# Design review: a minibinder for human protocadherin gamma-C4

The starting design, a helical minibinder of 64 residues, covered a patch of strands and loops on a cadherin domain of human protocadherin gamma-C4. This surface combined nonpolar valine, methionine, alanine and leucine side chains with charged and polar neighbors.

Target sequence: QIRYPVPEESQEGTFVGNVAQDFLLDTDSLSARRLQVAGEVNQRHFRVDLDSGALLIKNPIDREALCGLSASCIVPLEFVTEGPLEMYRAEVEIVDVNDHAPRF

Starting binder: SESEEERARRFSKIYINLLRNGETDFVESEEARDYIRYIRENAKSGEVRRLAEEAQRLYREVVQ

In silico complex, binder last:
């Protein structure tokens, strides 16, 4: 399964990964096939650039708000296309931002 | 592997979610609308049929 690590609080426009490449989709057809991410959390925080197939940050992610104090924060992503209808899955791991201070 | 009924359930939930978030581009396609109708008419479980019915109800509320 495809998993993209992304730092928490990444700014709008931050590149996450190329989902079209990883799903083996033709980038020239993404707009015609209407490739998009699905899911309320997913649509709030992620978008797909239809010219390139890039998955981008739409809104910064607060790791604690989404996953609390869990050691890992894995967010499933669903994508859809038409012509023909297909559904795709990936995961995003929201990684904690290291401020370079030791934690004891 | 994903069964026909599991795929129908997943698609119906995705369709509903897109409508609830105001994302209409995909849900307005004839292919997606036809598949939701097919699911409603052919679902093997009451749950999946009700999801397809909800999808159509939301479509009318959001798009029409």
């Amino acid at each position: 399964q495809i998993r993209y690590p992304v730092p928490e609080e990444s700014q709008e426009g931050t590149f996450v990964g190329n989902v079209a490449q990883d799903f083996l989709l033709d980038t020239d057809s993404l707009s015609a096939r209407r490739l998009q991410v699905a899911g309320e959390v997913n649509q709030r925080h992620f978008r797909v650039d239809l010219d390139s197939g890039a998955l981008l940050i739409k809104n910064p992610i607060d790791r604690e708000a989404l996953c609390g104090l869990s050691a890992s924060c894995i967010v499933p992503l669903e994508f859809v296309t038409e012509g023909p209808l297909e559904m795709y899955r990936a995961e995003v791991e929201i990684v904690d931002v290291n401020d370079h201070a030791p934690r004891f | 592997s994903e069964s026909e009924e599991e795929r129908a359930r997943r698609f119906s939930k995705i369709y509903i979610n897109l409508l609830r978030n105001g994302e209409t581009d995909f849900v307005e396609s004839e292919e997606a609308r036809d598949y939701i109708r097919y699911i409603r008419e052919n679902a093997k479980s009451g749950e999946v049929r009700r999801l397809a019915e909800e999808a159509q109800r939301l479509y009318r509320e959001v798009v029409q």

The binder's first helix lay across target A38, E78, V80 and M87, while its second and third helices met the target loop from E82 to L85. All structures and outcomes here were computed rather than measured, with each mutant's effect inferred from its predicted interface. Each mutant was built on and compared with the current lead, initially the starting design, and all edits refer to binder residues.

## 1. E31D+Y35I

E31D+Y35I was expected to be a much weaker binder. Binder E31 had hydrogen-bonded to the backbone of target G83 and L85, and binder Y35 had rested against that leucine. The mutant could not be placed reliably. Aspartate may have been too short to reach the loop, though the loss of the tyrosine ring could also have mattered.

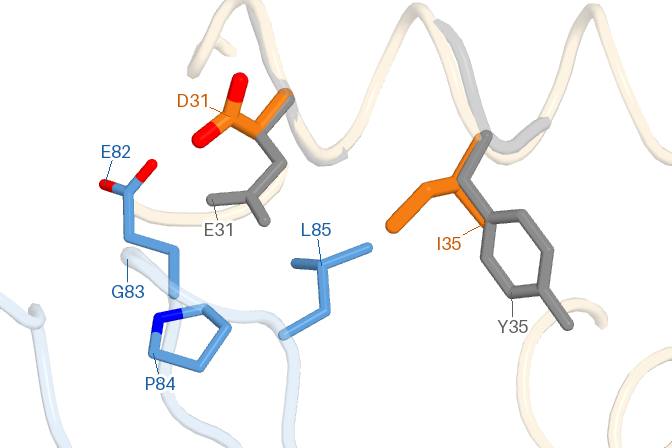
E31D+Y35I overlaid on the earlier pose near target G83, P84 and L85, with old side chains gray, new ones orange and target residues blue. Dashes in these pictures mark polar contacts in a single prediction; the description keeps to bonds found in a majority of the models.

## 2. D25L+E28K+Y35R

The modelled interaction got much weaker with D25L+E28K+Y35R, and no dependable binding arrangement emerged. In the binder, D25 had hydrogen-bonded through its backbone to target R34, E28 had lacked a steady partner, and Y35 had touched target L85. Removing two acids and adding two bases may have been poorly tolerated near target R34.

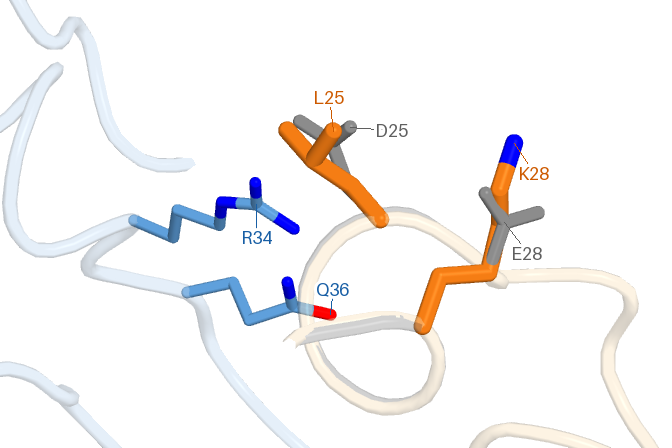
D25L and E28K superimposed on the earlier pose beside target R34 and Q36.

## 3. R10Q+D25Y+E31K

R10Q+D25Y+E31K was computed to be strongly unfavorable, leaving the binder's position uncertain. Neutral glutamine could not reproduce binder R10's salt bridge to target E78, and lysine reversed the charge of the side chain that had bonded to the target loop. Either change, or the bulky tyrosine near target R34, could have been responsible.

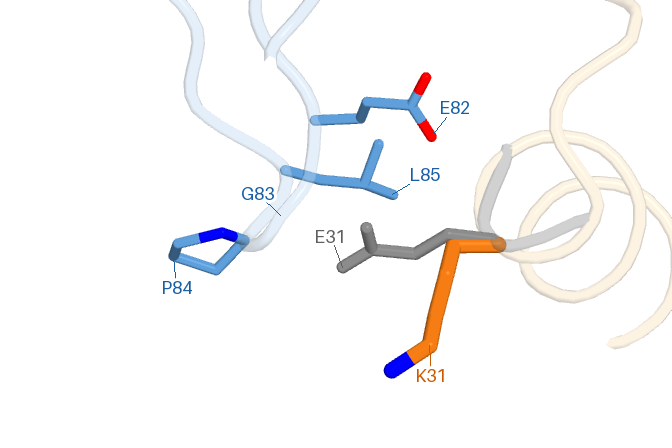
E31K mapped onto the earlier pose at the target loop from E82 to L85.

## 4. F26E

F26E alone made the modelled interaction far weaker. The phenylalanine had nestled against target V80, T81, E82 and L85, whereas the mutant had no reliable placement. Glutamate probably paid twice, by bringing a charge onto nonpolar surface and by approaching the like charge of target E82.

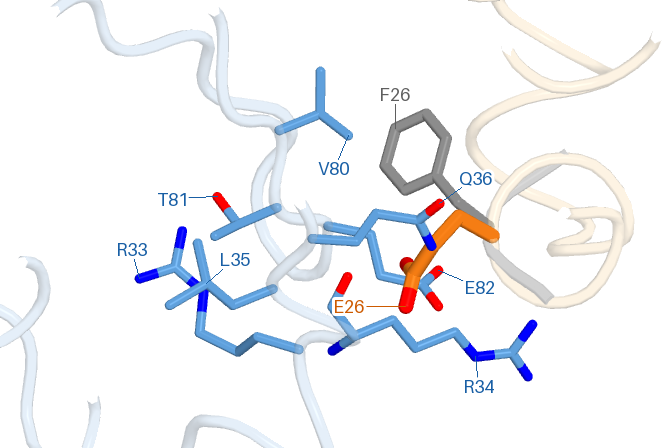
F26E overlaid on the earlier pose among target R34, Q36, V80 and E82.

## 5. L18F

L18F was expected to be a stronger binder and became the current lead. Leucine in the first helix had touched only target A38, while phenylalanine also reached V80, suggesting that the ring covered more of the nonpolar patch. Elsewhere, binder E2 gained a salt bridge to target R89, and binder S29 lost its hydrogen bond to target E82.

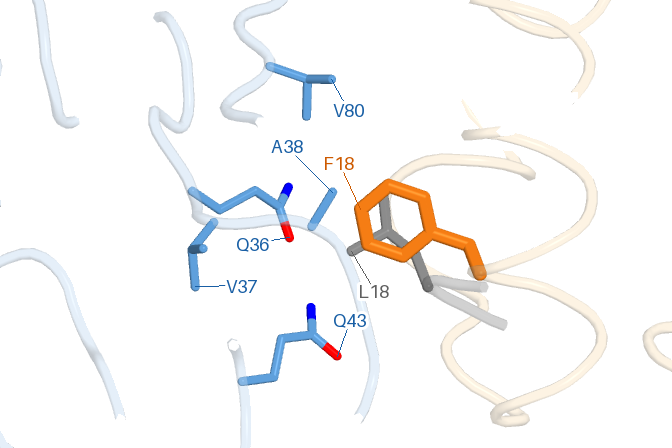
L18F with target Q36, A38, Q43 and V80.

## 6. F18I+F26W+E31F

F18I+F26W+E31F was computed to be highly unfavorable, and its contacts could not be assigned with confidence. The edits replaced both binder rings that had met target V80 and removed the carboxylate that had bonded to target G83 and L85. Altered packing and lost hydrogen bonds were both plausible causes.

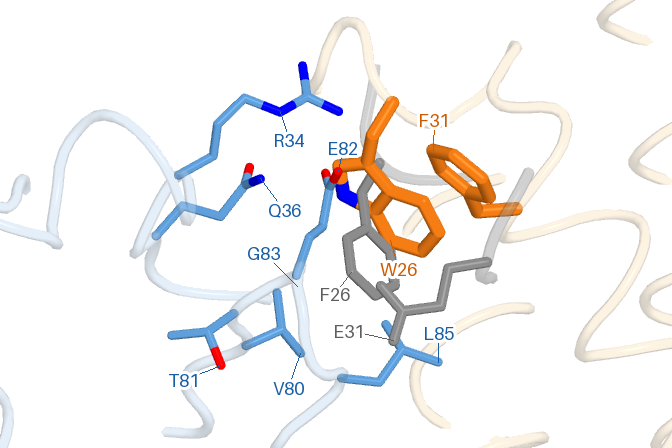
E31F and F26W set onto the earlier pose near target V80, E82, G83 and L85.

## 7. D25I

With D25I, the modelled interaction got weaker. The aspartate's backbone had hydrogen-bonded to target R34, which isoleucine only grazed. A branched, uncharged side chain may have shifted the second helix locally or removed a helpful attraction to the arginine.

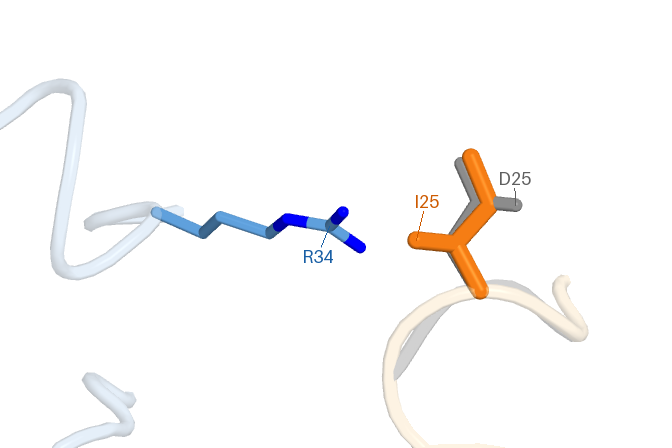
D25I beside target R34.

## 8. N17S+F18L+F26I

N17S+F18L+F26I left the modelled interaction about the same and was not carried forward. Binder S17 hydrogen-bonded to the backbone of target G39, which asparagine had only brushed in the current lead. Binder L18 kept target A38 but lost V80, while binder I26 gave up target L85 and added Q36 and T81. Binder N21 also gained a hydrogen bond to target Q43, so gains and losses may have cancelled.

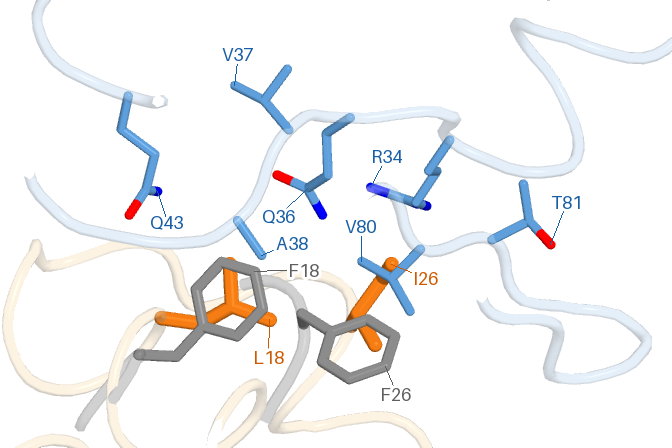
F26I and F18L against target Q36, A38, V80 and T81.

## 9. N17S+D25E

N17S+D25E was computed to be favorable, and this mutant became the current lead. Serine, like the asparagine before it, made only glancing contact with target G39 and E40. Binder E25 formed a salt bridge with target R34 in place of the backbone hydrogen bond, plausibly through its longer reach. Binder I14 also gained target A38, and binder N21 bonded to target Q43. Neither edit could be credited alone.

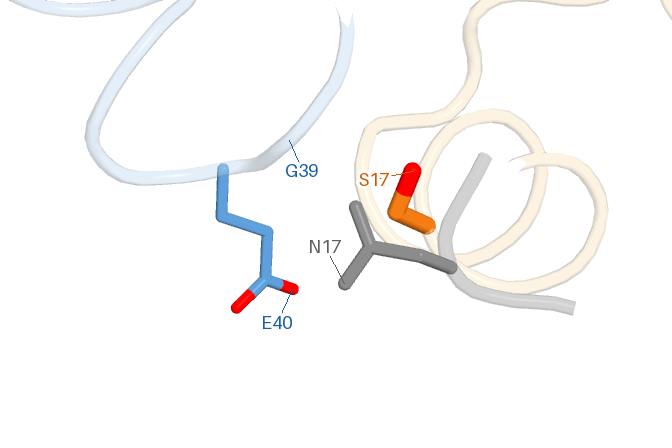
N17S next to target G39 and E40.

## 10. E31I

The E31I mutant was expected to be a far weaker binder, and no trustworthy complex was obtained. Glutamate had lain against target P84 and L85 while hydrogen-bonding to the backbone of G83 and L85. An isoleucine side chain could offer packing but no such bonds, which suggested that they anchored the third helix.

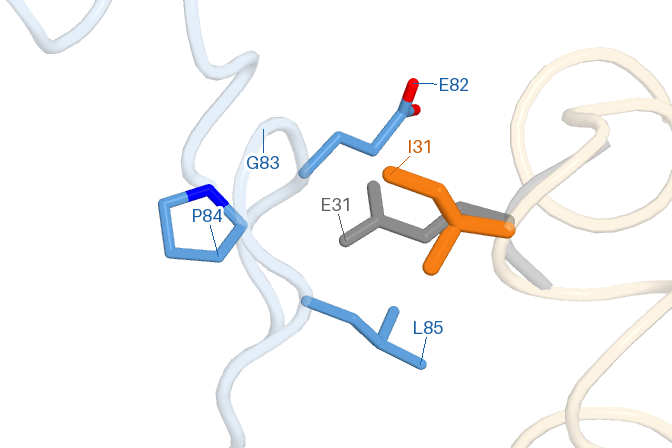
E31I superimposed on the earlier pose beside target G83, P84 and L85.

## 11. F11I

F11I was computed to be unfavorable. Isoleucine kept the phenylalanine's partners, target L85 and M87, but nearby binder I14 lost target V80. The smaller side chain may have seated the first helix less well, even though binder R7 gained a hydrogen bond to the backbone of target L85.

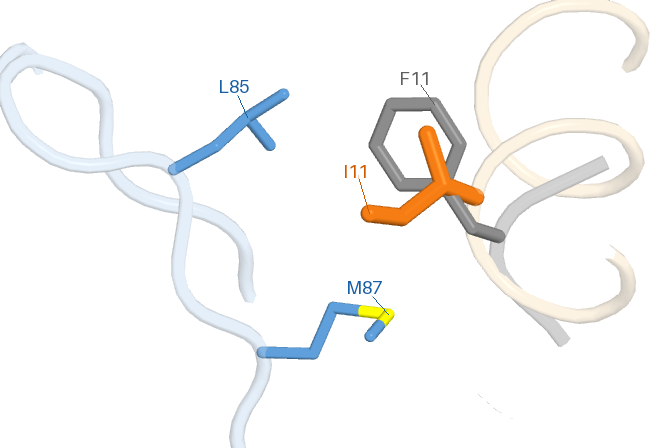
F11I against target L85 and M87.

## 12. R10K

The modelled interaction became much weaker with R10K. Arginine had formed a salt bridge with target E78 and lain against M87 and R89, despite the latter's like charge. Lysine preserved the positive charge, yet the binder could no longer be positioned reliably. Arginine's flat guanidinium group probably supplied packing and hydrogen-bond geometry that an amine could not.

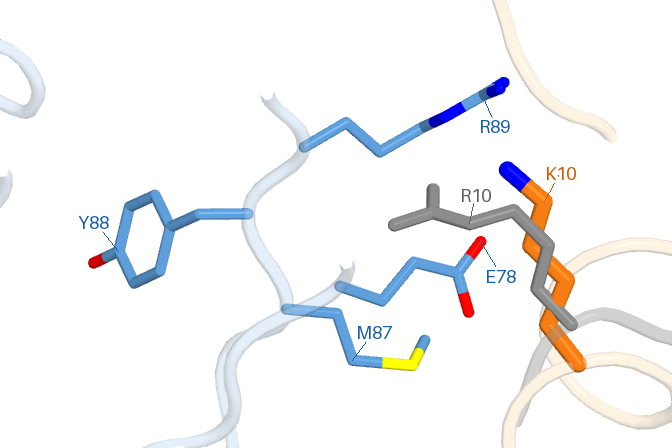
R10K among target E78, M87, Y88 and R89.

## 13. R7F+F18S

R7F+F18S was expected to give a much weaker binder. Binder F7 retained contact with target M87 and added E86. Binder F18 had by now been touching target Q36, A38, Q43 and V80, whereas serine merely skimmed G39 and Q43. The salt bridge from binder E25 to target R34 also disappeared. Lost packing at position 18 seemed the likelier cause, although the edits were not separated.

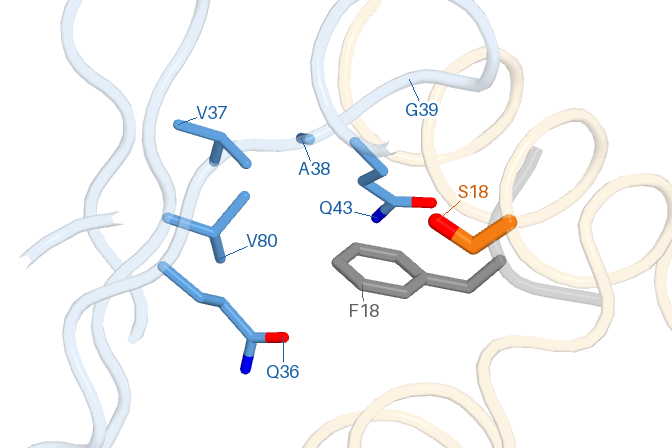
F18S with target Q36, A38, G39, Q43 and V80.

## 14. E23P+V27A+E28Q

The modelled interaction got stronger with E23P+V27A+E28Q, which became the current lead. Binder P23 only brushed target Q36 and Q43, and binder positions 27 and 28 had no steady target contact before or after. The backbone of binder G22 took over from N21 in hydrogen-bonding to target Q43, while binder E25 lost its salt bridge. Proline may have stiffened the binder's loop helpfully, but the contacts did not clearly explain the gain.

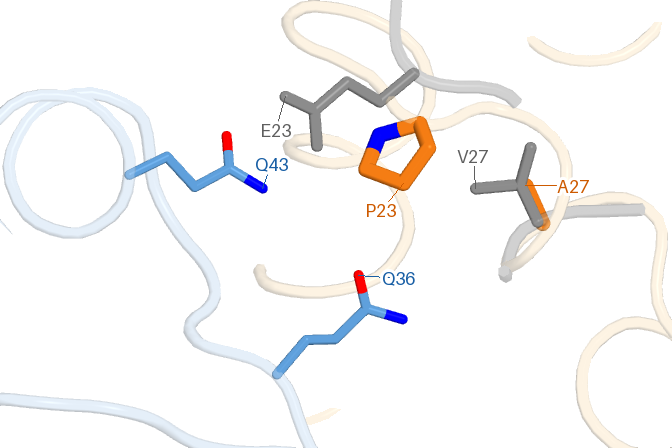
E23P and V27A shown with target Q36 and Q43.

## 15. F18I

F18I was expected to be a weaker binder. Isoleucine held on to target Q36 and A38 but fell short of V80. Binder I14 also lost target A38, and binder E2 lost its salt bridge to target R89. A new hydrogen bond from binder T24 to target Q36 apparently did not make up for these losses.

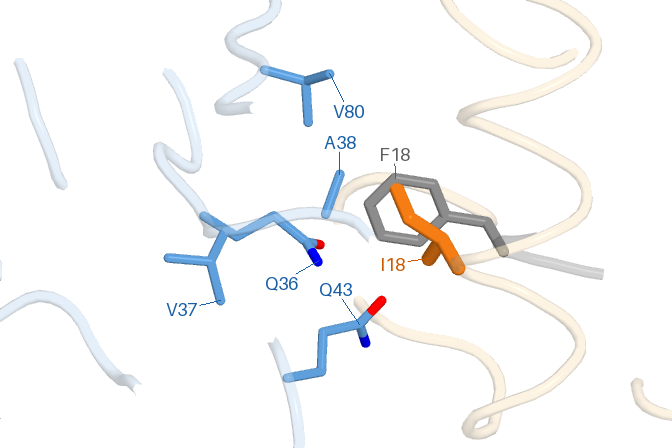
F18I near target Q36, A38 and V80.

## 16. F18L

F18L was computed to be strongly unfavorable. Leucine kept only target A38, losing Q36 and V80. Binder G22 lost its bond to target Q43, and binder F26 parted from target L85. As the reverse edit in mutant 5 had suggested, the ring seemed to span this patch better than leucine.

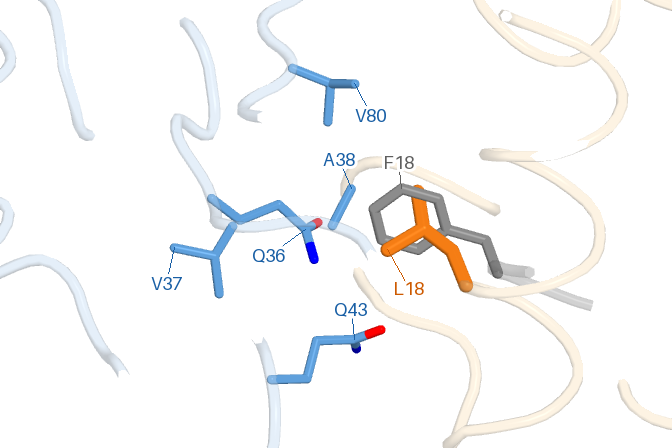
F18L near target Q36, A38, Q43 and V80.

## 17. F18L+P23K+Y38K

F18L+P23K+Y38K weakened the modelled interaction. Here leucine touched target Q36 and A38 but again missed V80, and binder G22 lost its bond to target Q43. Binder K23 scarcely met the target, and binder position 38 had no steady contact in either form. The loss was smaller than with F18L alone and had been absent in mutant 8, so leucine's cost appeared to depend on the accompanying edits.

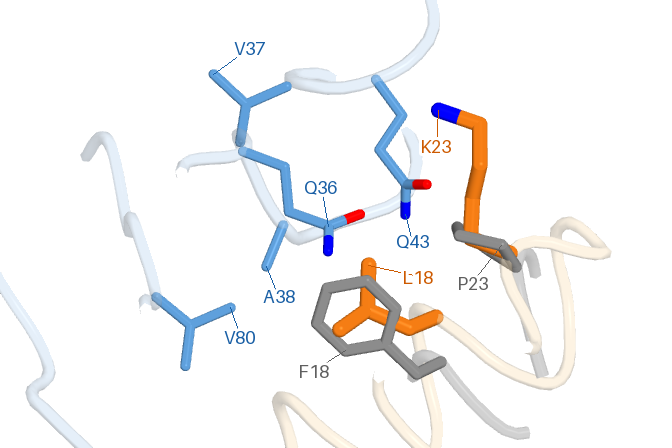
F18L and P23K beside target Q36, A38, Q43 and V80.

## 18. I14V+F26V+S29Q

A much weaker binder was expected from I14V+F26V+S29Q, whose placement on the target was unresolved. Binder I14 had contacted target A38, E78, V80 and M87, binder F26 had covered target V80, E82 and L85, and binder S29 had hardly reached target E82. Shrinking two side chains around the same valine may have hollowed out the interface.

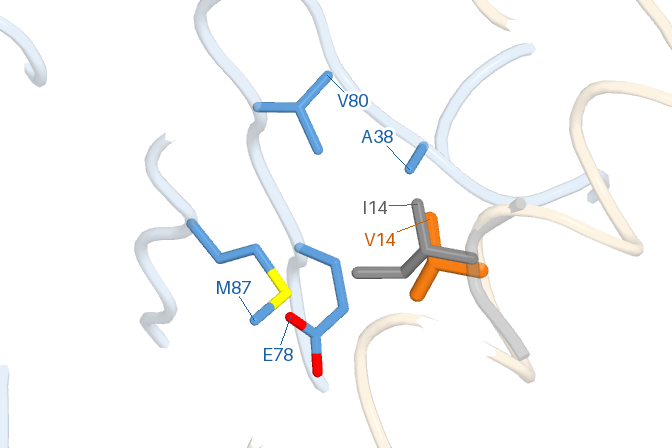
I14V overlaid on the earlier pose with target A38, E78, V80 and M87.

## 19. I14V

On its own, I14V made the modelled interaction far weaker. Valine retained target E78 but lost A38, V80 and M87. Removing a single methylene group apparently left the side chain too short for the nonpolar patch, a loss that could by itself have accounted for the previous result.

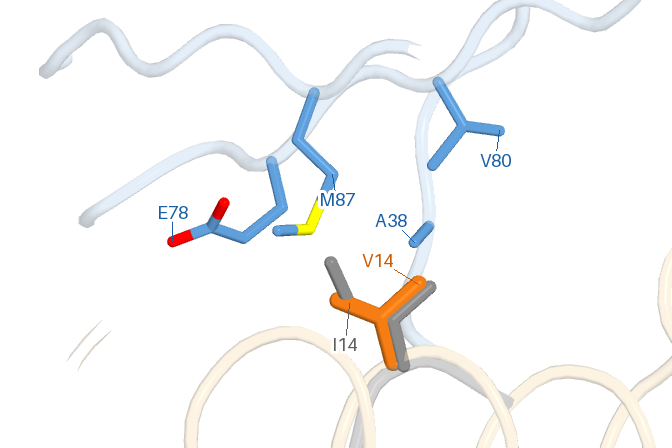
I14V facing target A38, E78, V80 and M87.

## The final design

Mutant 14 was the best overall and was expected to be a much stronger binder than the starting design. It carried N17S+L18F+E23P+D25E+V27A+E28Q.

Final binder: SESEEERARRFSKIYISFLRNGPTEFAQSEEARDYIRYIRENAKSGEVRRLAEEAQRLYREVVQ

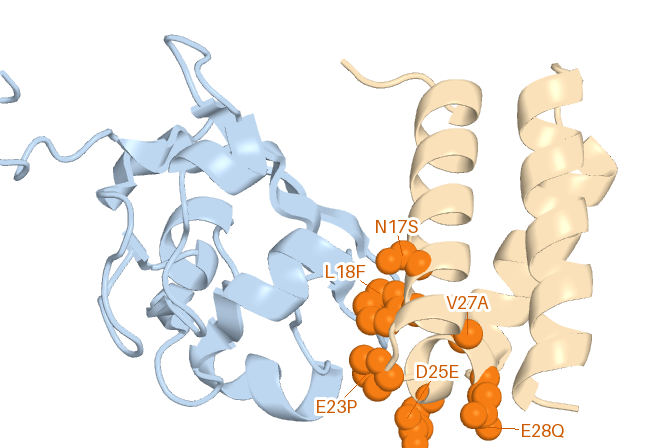
The whole final complex, with the target pale blue, the binder pale orange and side chains that differ from the start as orange spheres.

## What this target wants from a binder

The predictions favored close nonpolar coverage of target A38, V80, L85 and M87, supplied by binder F11, I14, F18 and F26. Smaller side chains at positions 11, 14 and 18 were unfavorable whenever introduced alone. Position 26 appeared to need a hydrophobic residue: glutamate was strongly disfavored, while isoleucine was tolerated in one combination.

Around that patch, the predictions favored two specific polar side chains: binder R10 against target E78, and binder E31 against the backbone of target G83 and L85. Lysine did not substitute for the arginine, and every mutant lacking the glutamate fared far worse. An acid at binder position 25 and a proline-containing loop near target Q43 had less certain support, since E25 and P23 arrived with other edits and the salt bridge to target R34 did not persist.

On the computed evidence, the changes to avoid were trimming the nonpolar core, placing a charge in it, and replacing binder R10 or E31, even with a chemically similar residue.